# Mutating an antibody Fv against a TIGR03067 domain-containing protein

The target is a TIGR03067 domain-containing protein from an Acidobacteriota bacterium.

Target sequence: MRMKLPALVISLLLLNAALPEAQGEDHLQTLQGEWTVAAAEQRGQPFDAIVGGVLTITGDRFALLTATGNEFQGQIRIDATQSPAHLDFVHDDGVLWEAIYVAQADFFRLNYVEADAGTPRPTMFATTADTPGTVIVLQR

Starting Fv, numbered sequentially along each chain: VH: EVQLVQSGAEVKKPGSSVKVSCKASGYTSSVPKIHWVRQAPGQGLEWIGEIASTNGETKYNQKFKDRATLTVDKSTSTAYMELSSLRSEDTAVYYCARLRRSLLGDVLDVWGQGTLVTVSS VL: DIQMTQSPSSVSASVGDRVTITCKASQSIGNFFAWYQQKPGKSPKLLIYKTGSLASGVPSRFSDSGSGTDFTLTISSLQPEDFATYFCQQTKKLPFTFGGGTKVEIK

Predicted starting complex, target first:
Amino acid sequence: MRMKLPALVISLLLLNAALPEAQGEDHLQTLQGEWTVAAAEQRGQPFDAIVGGVLTITGDRFALLTATGNEFQGQIRIDATQSPAHLDFVHDDGVLWEAIYVAQADFFRLNYVEADAGTPRPTMFATTADTPGTVIVLQR
Amino acid sequence: EVQLVQSGAEVKKPGSSVKVSCKASGYTSSVPKIHWVRQAPGQGLEWIGEIASTNGETKYNQKFKDRATLTVDKSTSTAYMELSSLRSEDTAVYYCARLRRSLLGDVLDVWGQGTLVTVSS
Amino acid sequence: DIQMTQSPSSVSASVGDRVTITCKASQSIGNFFAWYQQKPGKSPKLLIYKTGSLASGVPSRFSDSGSGTDFTLTISSLQPEDFATYFCQQTKKLPFTFGGGTKVEIK
């Protein structure tokens, strides 16, 4: 028995696929505001020293105040065409953090490395004893 | 991997100046900050100053502020330390080091190989 | 300036010994602190930063403890490659300042 998909179902699937603009709409807007570091991990271990830090995103700029009192600031760049999406922290002092991220209204997870030769951007939201990334979970 | 390669050893007379270079390689971005530290023979480490590669902003140890000049050439990824009015007490190995700003605090995580400057008559 | 007072100035020890080096800051530096190893004729090498964070490739026999003003580096079982000079450093406030160093020598 050969079953044909009705034209309406195909049109609805194409209409849903044609809404990738809604899926890709302003990832930058999703990140706007103030985020608190809730958890972190390095080398497969908890990294509790930074819990309670505050990341603020305003427009394309970020400001991070760590729990230890260090301040970081610069611009962010997003490439939402990647999976997971890419996020760069371009620090005013020239440091570059290359990250992957996922975010919703009250939840923001990233894994970053400080960019240098031979340290590729992370590809998953986990660390092991042998990987250089830092996973950070933020909430609000 | 990041490397800092310094210029070779120098022998100078008292009252002259020396300029040590520190070239960064292995970066995919600019070198953010370079610190300069010296070590007299058999002695500990003494901080000279820092320079931000992005805007050339400098901060100096008060001890050196009238004699030390830090510069950066972004096009070659090279930092320079010039020390004037040299004295025999300035005989030391001069190091450049990268400041890494991390979530845990600032550290000097990559050091150049050092440049021996000998000041003698 | 924040003064870093390091002791002892030297230690004579044998392979397998536990070695402890202390460093005291003249004012609180929280966790803005680092340890370096320097072998003769070489540049300093970062060992530990911000209490308990080992630099890449540093063996687990190195550990530190402390916060505020009093800091300790421990080598739990000294190996032949650990004979070197060790420096502490505060990173809280410019000028950065270093301890006077501790030379760990073969007994």
């Amino acid at each position: 028995m050969r079953m044909k998909l009705p034209a309406l179902v195909i049109s609805l699937l194409l209409l849903n696929a044609a809404l990738p603009e809604a899926q890709g709409e302003d990832h930058l807007q999703t990140l706007q505001g103030e985020w608190t570091v809730a958890a972190a991990e390095q080398r497969g271990q908890p990294f509790d020293a930074i819990v309670g830090g505050v990341l603020t995103i305003t427009g394309d700029r970020f400001a991070l105040l760590t729990a230890t009192g260090n301040e970081f600031q610069g611009q962010i760049r997003i490439d939402a065409t990647q999976s997971p999406a890419h996020l760069d922290f371009v620090h005013d002092d020239g440091v570059l953090w290359e990250a992957i991220y996922v975010a919703q209204a009250d939840f923001f997870r990233l894994n970053y490395v400080e960019a240098d030769a031979g340290t590729p951007r992370p590809t998953m939201f986990a660390t092991t004893a042998d990987t250089p990334g830092t996973v950070i979970v933020l909430q609000r | 991997e990041v490397q800092l390669v310094q210029s070779g050893a120098e022998v100078k007379k008292p009252g002259s100046s020396v300029k040590v270079s520190c070239k960064a390689s292995g970066y995919t971005s600019s070198v953010p900050k370079i610190h300069w530290v010296r070590q007299a023979p058999g002695q500990g480490l003494e901080w000279i100053g820092e320079i931000a590669s992005t805007n050339g902003e400098t901060k100096y140890n008060q001890k050196f502020k009238d004699r030390a000049t830090l510069t950066v050439d972004k096009s070659t990824s090279t930092a320079y330390m010039e020390l004037s009015s040299l004295r025999s007490e300035d005989t030391a190995v001069y190091y450049c080091a990268r400041l890494r700003r991390s979530l845990l605090g600032d550290v000097l995580d990559v050091w150049g190989q050092g440049t021996l400057v000998t000041v003698s008559s | 300036d924040i003064q870093m007072t390091q002791s002892p100035s030297s230690v004579s020890a044998s392979v397998g010994d536990r070695v402890t080096i202390t460093c005291k800051a003249s004012q609180s530096i929280g966790n803005f602190f680092a340890w370096y190893q320097q072998k003769p004729g070489k540049s300093p090498k970062l060992l530990i930063y911000k209490t308990g964070s080992l630099a890449s490739g540093v063996p687990s026999r190195f550990s530190d403890s402390g916060s505020g003003t009093d800091f300790t580096l421990t080598i739990s079982s000294l190996q032949p490659e650990d004979f070197a000079t060790y420096f502490c450093q505060q990173t809280k406030k410019l000028p950065f300042t270093f301890g006077g160093g501790t030379k760990v020598e073969i007994k």

All structures and outcomes here are computed rather than measured, with each effect judged by comparing predicted interfaces.

## Step 1: heavy Thr28Ile and Ser102Trp, light Lys50Ser

This combination is predicted to be harmful. Heavy Thr28 originally grazes target residues 115 to 117, heavy Ser102 grazes target Asn70 and Phe72, and light Lys50 has no stable partner. The mutant cannot be placed reliably. Tryptophan may be too bulky here, but its effect is not isolated, and the starting Fv remains the working design.

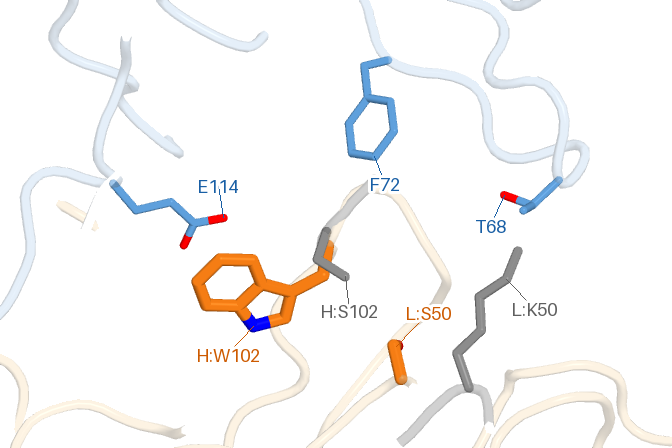
Heavy Ser102Trp and light Lys50Ser, with old side chains gray, new ones orange, and target Thr68, Phe72 and Glu114 blue. Only one of the repeated predictions is pictured each time, with dashes for its possible hydrogen bonds; a bond that most other predictions lack is treated as absent in the text.

## Step 2: heavy Thr54Tyr

The modelled interface improves, and the mutation is kept. In CDR-H2, threonine rests against target Asp93, while the larger tyrosine also reaches Asp92, which plausibly helps. Elsewhere, heavy Arg101 and Asp106 gain hydrogen bonds to target Asn70, although light Phe32 stops packing against it.

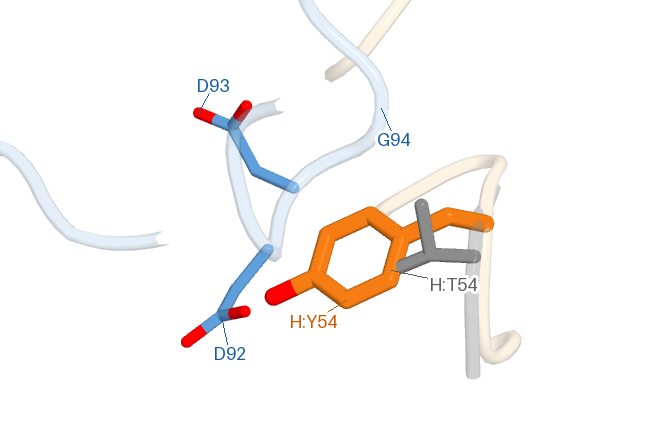
Heavy Thr54Tyr beside target Asp92, Asp93 and Gly94.

## Step 3: heavy Leu104Phe, Gly105Ala and Asp106Ser

The result is a large predicted loss. In the working design, heavy Leu104 lies against target Phe47, heavy Gly105 skims target Asn70, and heavy Asp106 hydrogen-bonds to that asparagine. No trustworthy complex emerges for the mutant, which is dropped. Added bulk may distort CDR-H3, or serine may be too short to keep the bond.

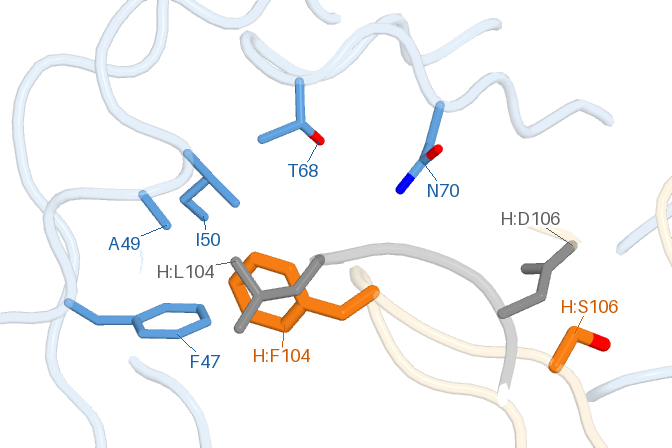
Heavy Leu104Phe and Asp106Ser with target Phe47, Ala49, Ile50, Thr68 and Asn70.

## Step 4: heavy Ser102Ile and Leu103Val

This pair underperforms badly in silico and is discarded. Heavy Leu103 normally nestles among target Phe47, Ile50, Phe72, Trp97 and Tyr112, while the backbones of heavy 102 and 103 bond to target Asn70 and Thr68, respectively. The mutant's placement is uncertain, but the shorter valine probably fills this hydrophobic pocket less well. Isoleucine may also contribute.

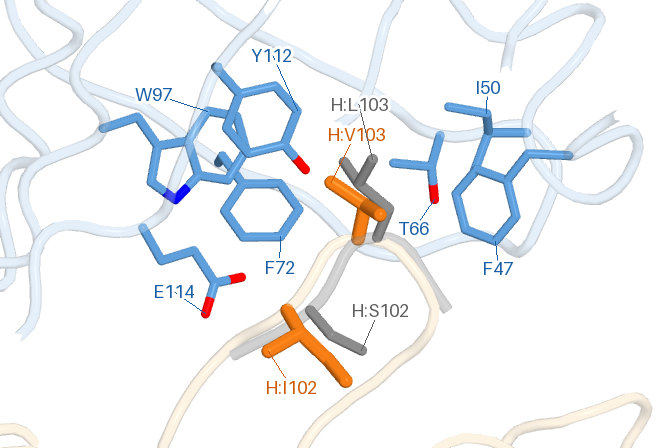
Heavy Ser102Ile and Leu103Val among target Phe47, Ile50, Phe72, Trp97 and Tyr112.

## Step 5: heavy Gly26Met and Asp106Gln

These mutations are computed to be strongly unfavorable, so neither stays. Heavy Gly26 has no consistent contact in the working design, whereas heavy Asp106 bonds to target Asn70. Without a dependable mutant structure, the cause is open: glutamine may be too long for that bond, or CDR-H1 may need glycine's flexibility.

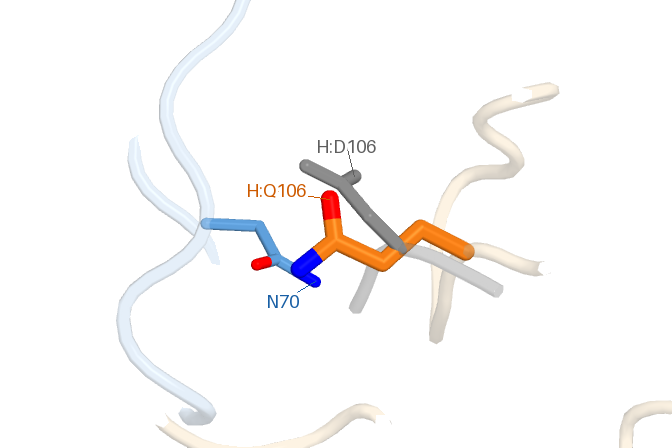
Heavy Asp106Gln beside target Asn70.

## Step 6: heavy Pro32Lys, light Gly30Lys

The two lysines bring a predicted gain and join the working design. Heavy Pro32 leans on target Asp93; the longer lysine instead hydrogen-bonds to the backbone of target Gly94 and lies against Val95. Light Lys30 brushes target Thr68 where glycine had no lasting contact, and light Phe32 gains packing against target Gly69 and Asn70. Either mutation could account for the benefit.

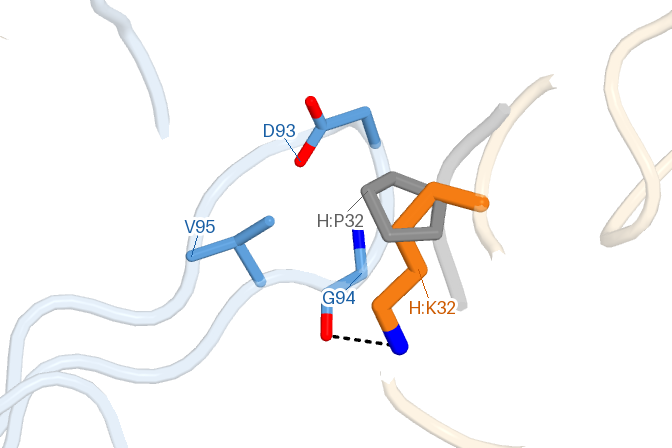
Heavy Pro32Lys with target Asp93, Gly94 and Val95.

## Step 7: heavy Ser102Thr and Asp106Asn, light Ala55Pro

This set is predicted to be helpful and is carried forward. Both heavy positions keep their hydrogen bonds to target Asn70, and light 55 has no regular contact before or after. Heavy Leu104 gains a backbone bond to target Thr68, while light Phe32 loses its packing there. The conservative replacements may seat CDR-H3 more favorably.

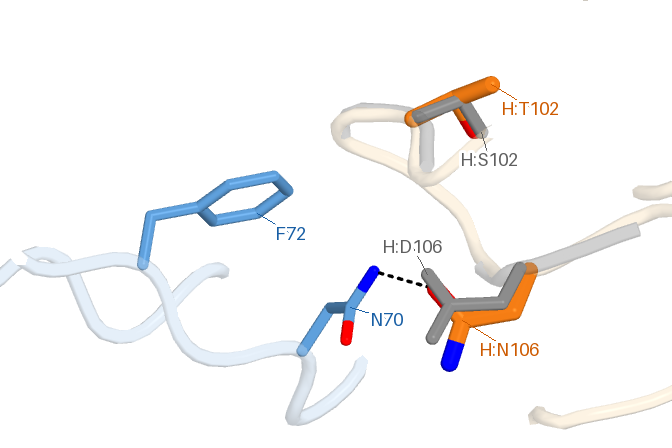
Heavy Ser102Thr and Asp106Asn near target Asn70 and Phe72.

## Step 8: heavy Arg101Ser and Thr102Tyr

The modelled interface deteriorates sharply, and the pair is rejected. Heavy Arg101 ordinarily bonds to target Asn70 and the Glu71 backbone while resting on Phe72, and the heavy Thr102 backbone also bonds to target Asn70. The mutant finds no convincing position. Serine presumably lacks arginine's reach, and tyrosine may crowd the loop.

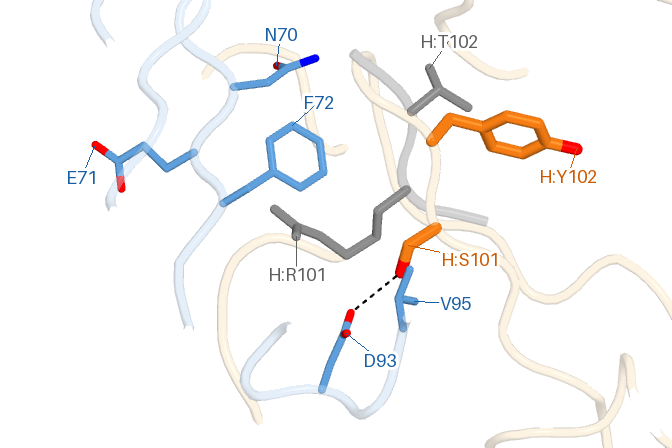
Heavy Arg101Ser and Thr102Tyr with target Asn70, Glu71, Phe72, Asp93 and Val95.

## Step 9: heavy Lys32Pro, Thr102Ser and Asn106Asp

Restoring these starting residues gives a predicted loss, so the working design stands. Proline contacts target Asp93 and Val95 but cannot donate lysine's hydrogen bond to target Gly94. The bonds to target Asn70 survive and light Phe32 regains target Thr68, yet heavy Leu104 loses its backbone bond there. The earlier gains thus seem to depend at least partly on the heavy mutations.

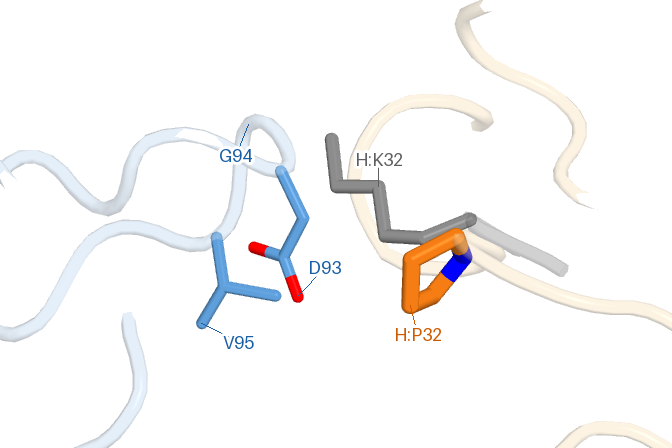
Heavy Lys32Pro beside target Asp93, Gly94 and Val95.

## Step 10: heavy Arg100Asp and Leu103Tyr, light Leu54Ile

Together these are predicted to be very harmful, and they are left behind. Beforehand, heavy Arg100 forms a salt bridge with target Glu114, heavy Leu103 fits against target Ile50, Thr66 and Trp97, and light Leu54 just reaches target Arg43. The new arrangement is unresolved. Aspartate might repel the glutamate, and tyrosine might overfill the pocket.

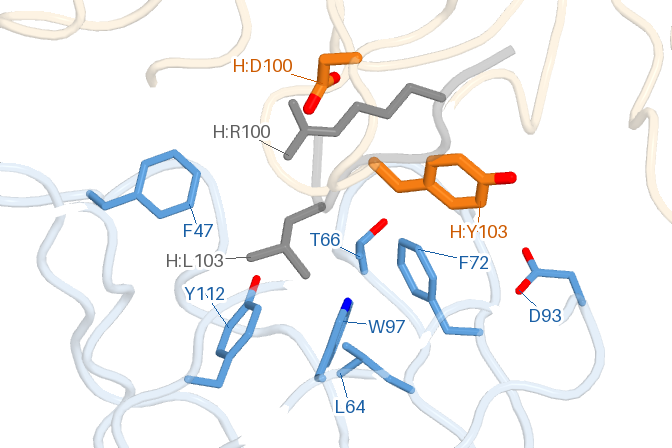
Heavy Arg100Asp and Leu103Tyr with target Phe47, Thr66, Phe72, Trp97 and Tyr112.

## Step 11: heavy Arg100Ser, Gly105Ser and Asn106Tyr

A large predicted loss rules this variant out. It alters the arginine paired with target Glu114, the glycine skimming target Thr68 and Asn70, and the asparagine bonded to target Asn70. No credible binding geometry remains to inspect, though crowding at heavy 105 or 106 is a reasonable guess.

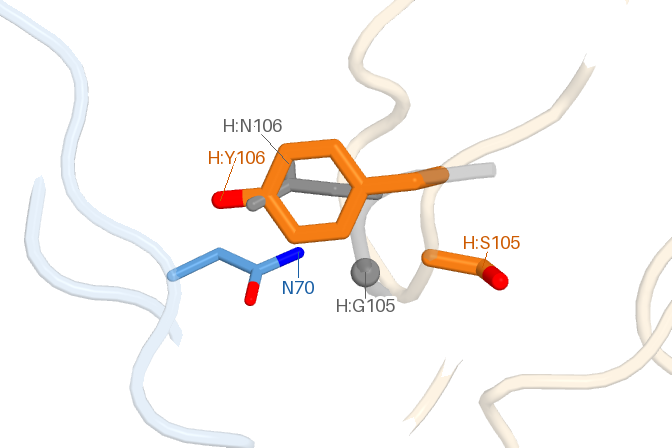
Heavy Gly105Ser and Asn106Tyr near target Asn70.

## Step 12: heavy Tyr27Ile and Arg100Asn, light Phe32Met

The combination is predicted to be harmless, but offers no clear gain and is not adopted. Heavy 27 gives up packing and hydrogen bonds along target residues 115 to 117 for a faint touch, and heavy 100 loses its salt bridge. Light Met32 preserves packing against target Gly69 and Asn70.

New contacts may compensate: heavy Arg101 pairs with target Asp93, and light Lys50 meets target Thr68. Losing the heavy Arg100 bridge is therefore unlikely to explain steps 10 and 11 by itself.

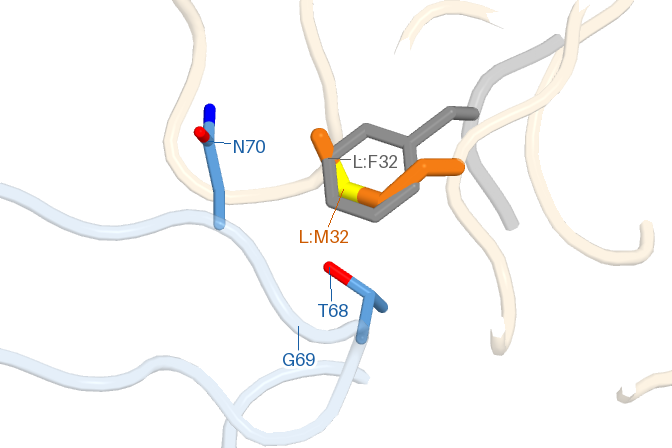
Light Phe32Met with target Thr68, Gly69 and Asn70.

## Step 13: heavy Leu104Met and Gly105His, light Asn31Glu

This variant underperforms severely in silico and is set aside. Methionine retains leucine's contacts with target Phe47 and Ala49, and histidine, like glycine, only skims target Asn70. Light 31 loosens from target Thr68 as light Phe32 gains contact there, and heavy Arg101 loses its bond to target Asn70. These modest shifts do not fully explain so large a loss.

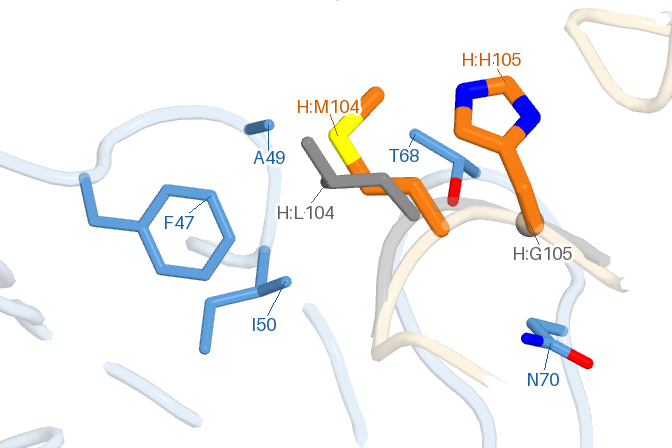
Heavy Leu104Met and Gly105His with target Phe47, Ala49, Ile50, Thr68 and Asn70.

## Step 14: heavy Glu57Asn, light Asn31Gly and Phe32Leu

The change is computed to be favorable, and all three mutations are kept. Light 31 trades packing against target Thr68 for a hydrogen bond between the two backbones. Light Leu32 covers target Thr68 as well as the Gly69 and Asn70 that phenylalanine touched, so smaller residues may let CDR-L1 settle closer. Heavy 57 has no persistent contact in either form, and heavy Lys32 loses packing against target Gly94.

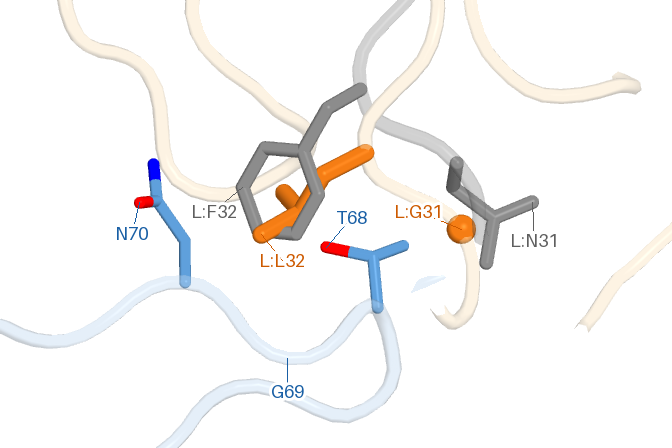
Light Asn31Gly and Phe32Leu beside target Thr68, Gly69 and Asn70.

## Step 15: heavy Asn106Arg, light Lys30Arg and Leu32Lys

Here the modelled interface deteriorates greatly, and nothing is retained. Light 30 stays marginal, while light Lys32 only grazes the target stretch that leucine covered. Heavy 101, 102 and 106 all lose their bonds to target Asn70, and heavy Leu104 leaves target Ala49. Long cationic side chains seem ill suited to this uncharged patch, despite gains elsewhere such as a salt bridge from heavy Arg101 to target Asp93.

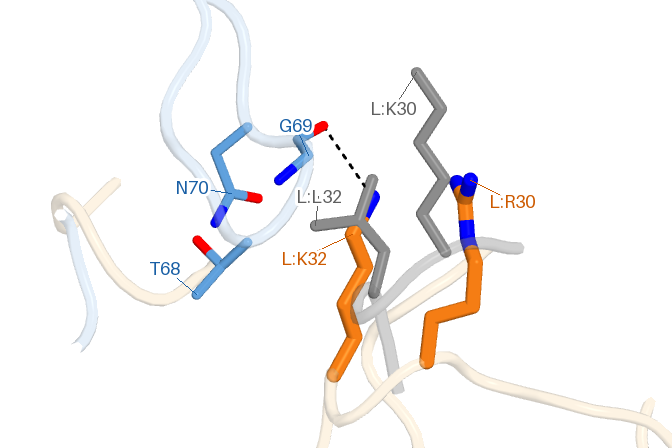
Light Lys30Arg and Leu32Lys near target Thr68, Gly69 and Asn70.

## Step 16: light Leu32Phe

This single reversion is predicted to be harmful, so leucine stays. Both side chains lie against target Thr68, Gly69 and Asn70, but with phenylalanine the backbone bond from light Gly31 to target Thr68 disappears, even as heavy Lys32 regains packing against target Gly94. The larger ring probably holds the backbones apart.

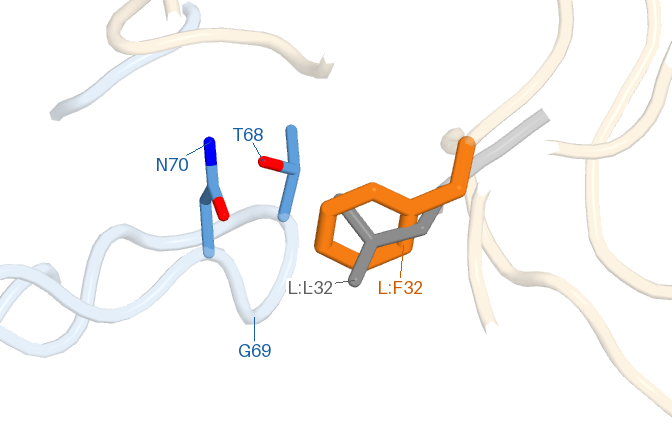
Light Leu32Phe with target Thr68, Gly69 and Asn70.

## The resulting design

The working design from step 14 is the overall best and far outperforms the start in silico. It carries heavy Pro32Lys, Thr54Tyr, Glu57Asn, Ser102Thr and Asp106Asn, with light Gly30Lys, Asn31Gly, Phe32Leu and Ala55Pro.

Final Fv: VH: EVQLVQSGAEVKKPGSSVKVSCKASGYTSSVKKIHWVRQAPGQGLEWIGEIASYNGNTKYNQKFKDRATLTVDKSTSTAYMELSSLRSEDTAVYYCARLRRTLLGNVLDVWGQGTLVTVSS VL: DIQMTQSPSSVSASVGDRVTITCKASQSIKGLFAWYQQKPGKSPKLLIYKTGSLPSGVPSRFSDSGSGTDFTLTISSLQPEDFATYFCQQTKKLPFTFGGGTKVEIK

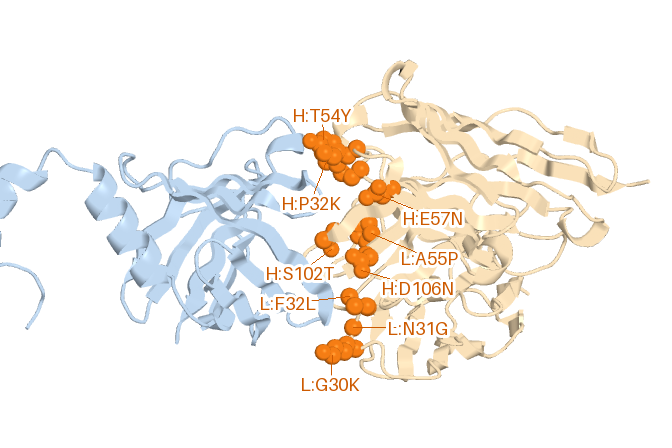
The whole complex, with the target pale blue, the binder pale orange, and side chains that differ from the start as orange spheres.

## What this target wants from a binder

The predictions favor an interface centered on CDR-H3. Leucine at heavy 103 fits against target Ile50, Thr66, Trp97 and Tyr112, and leucine at heavy 104 covers target Phe47 and Ala49. Target Asn70 is the polar hub, engaged by arginine at heavy 101 and the compact threonine and asparagine at heavy 102 and 106.

Around this core, the models prefer glycine at light 31 and leucine at light 32 against target residues 68 to 70. They also favor tyrosine at heavy 54 and, less certainly, lysine at heavy 32. Heavy Tyr27 and Arg100 appear replaceable in at least one combination.

The predictions argue against aromatics at heavy 102, resizing heavy Leu103, shortening heavy Arg101, enlarging heavy Gly105, long side chains at heavy 106, and lysine at light 32. Each of these warnings comes from combined mutations, so individual blame remains uncertain.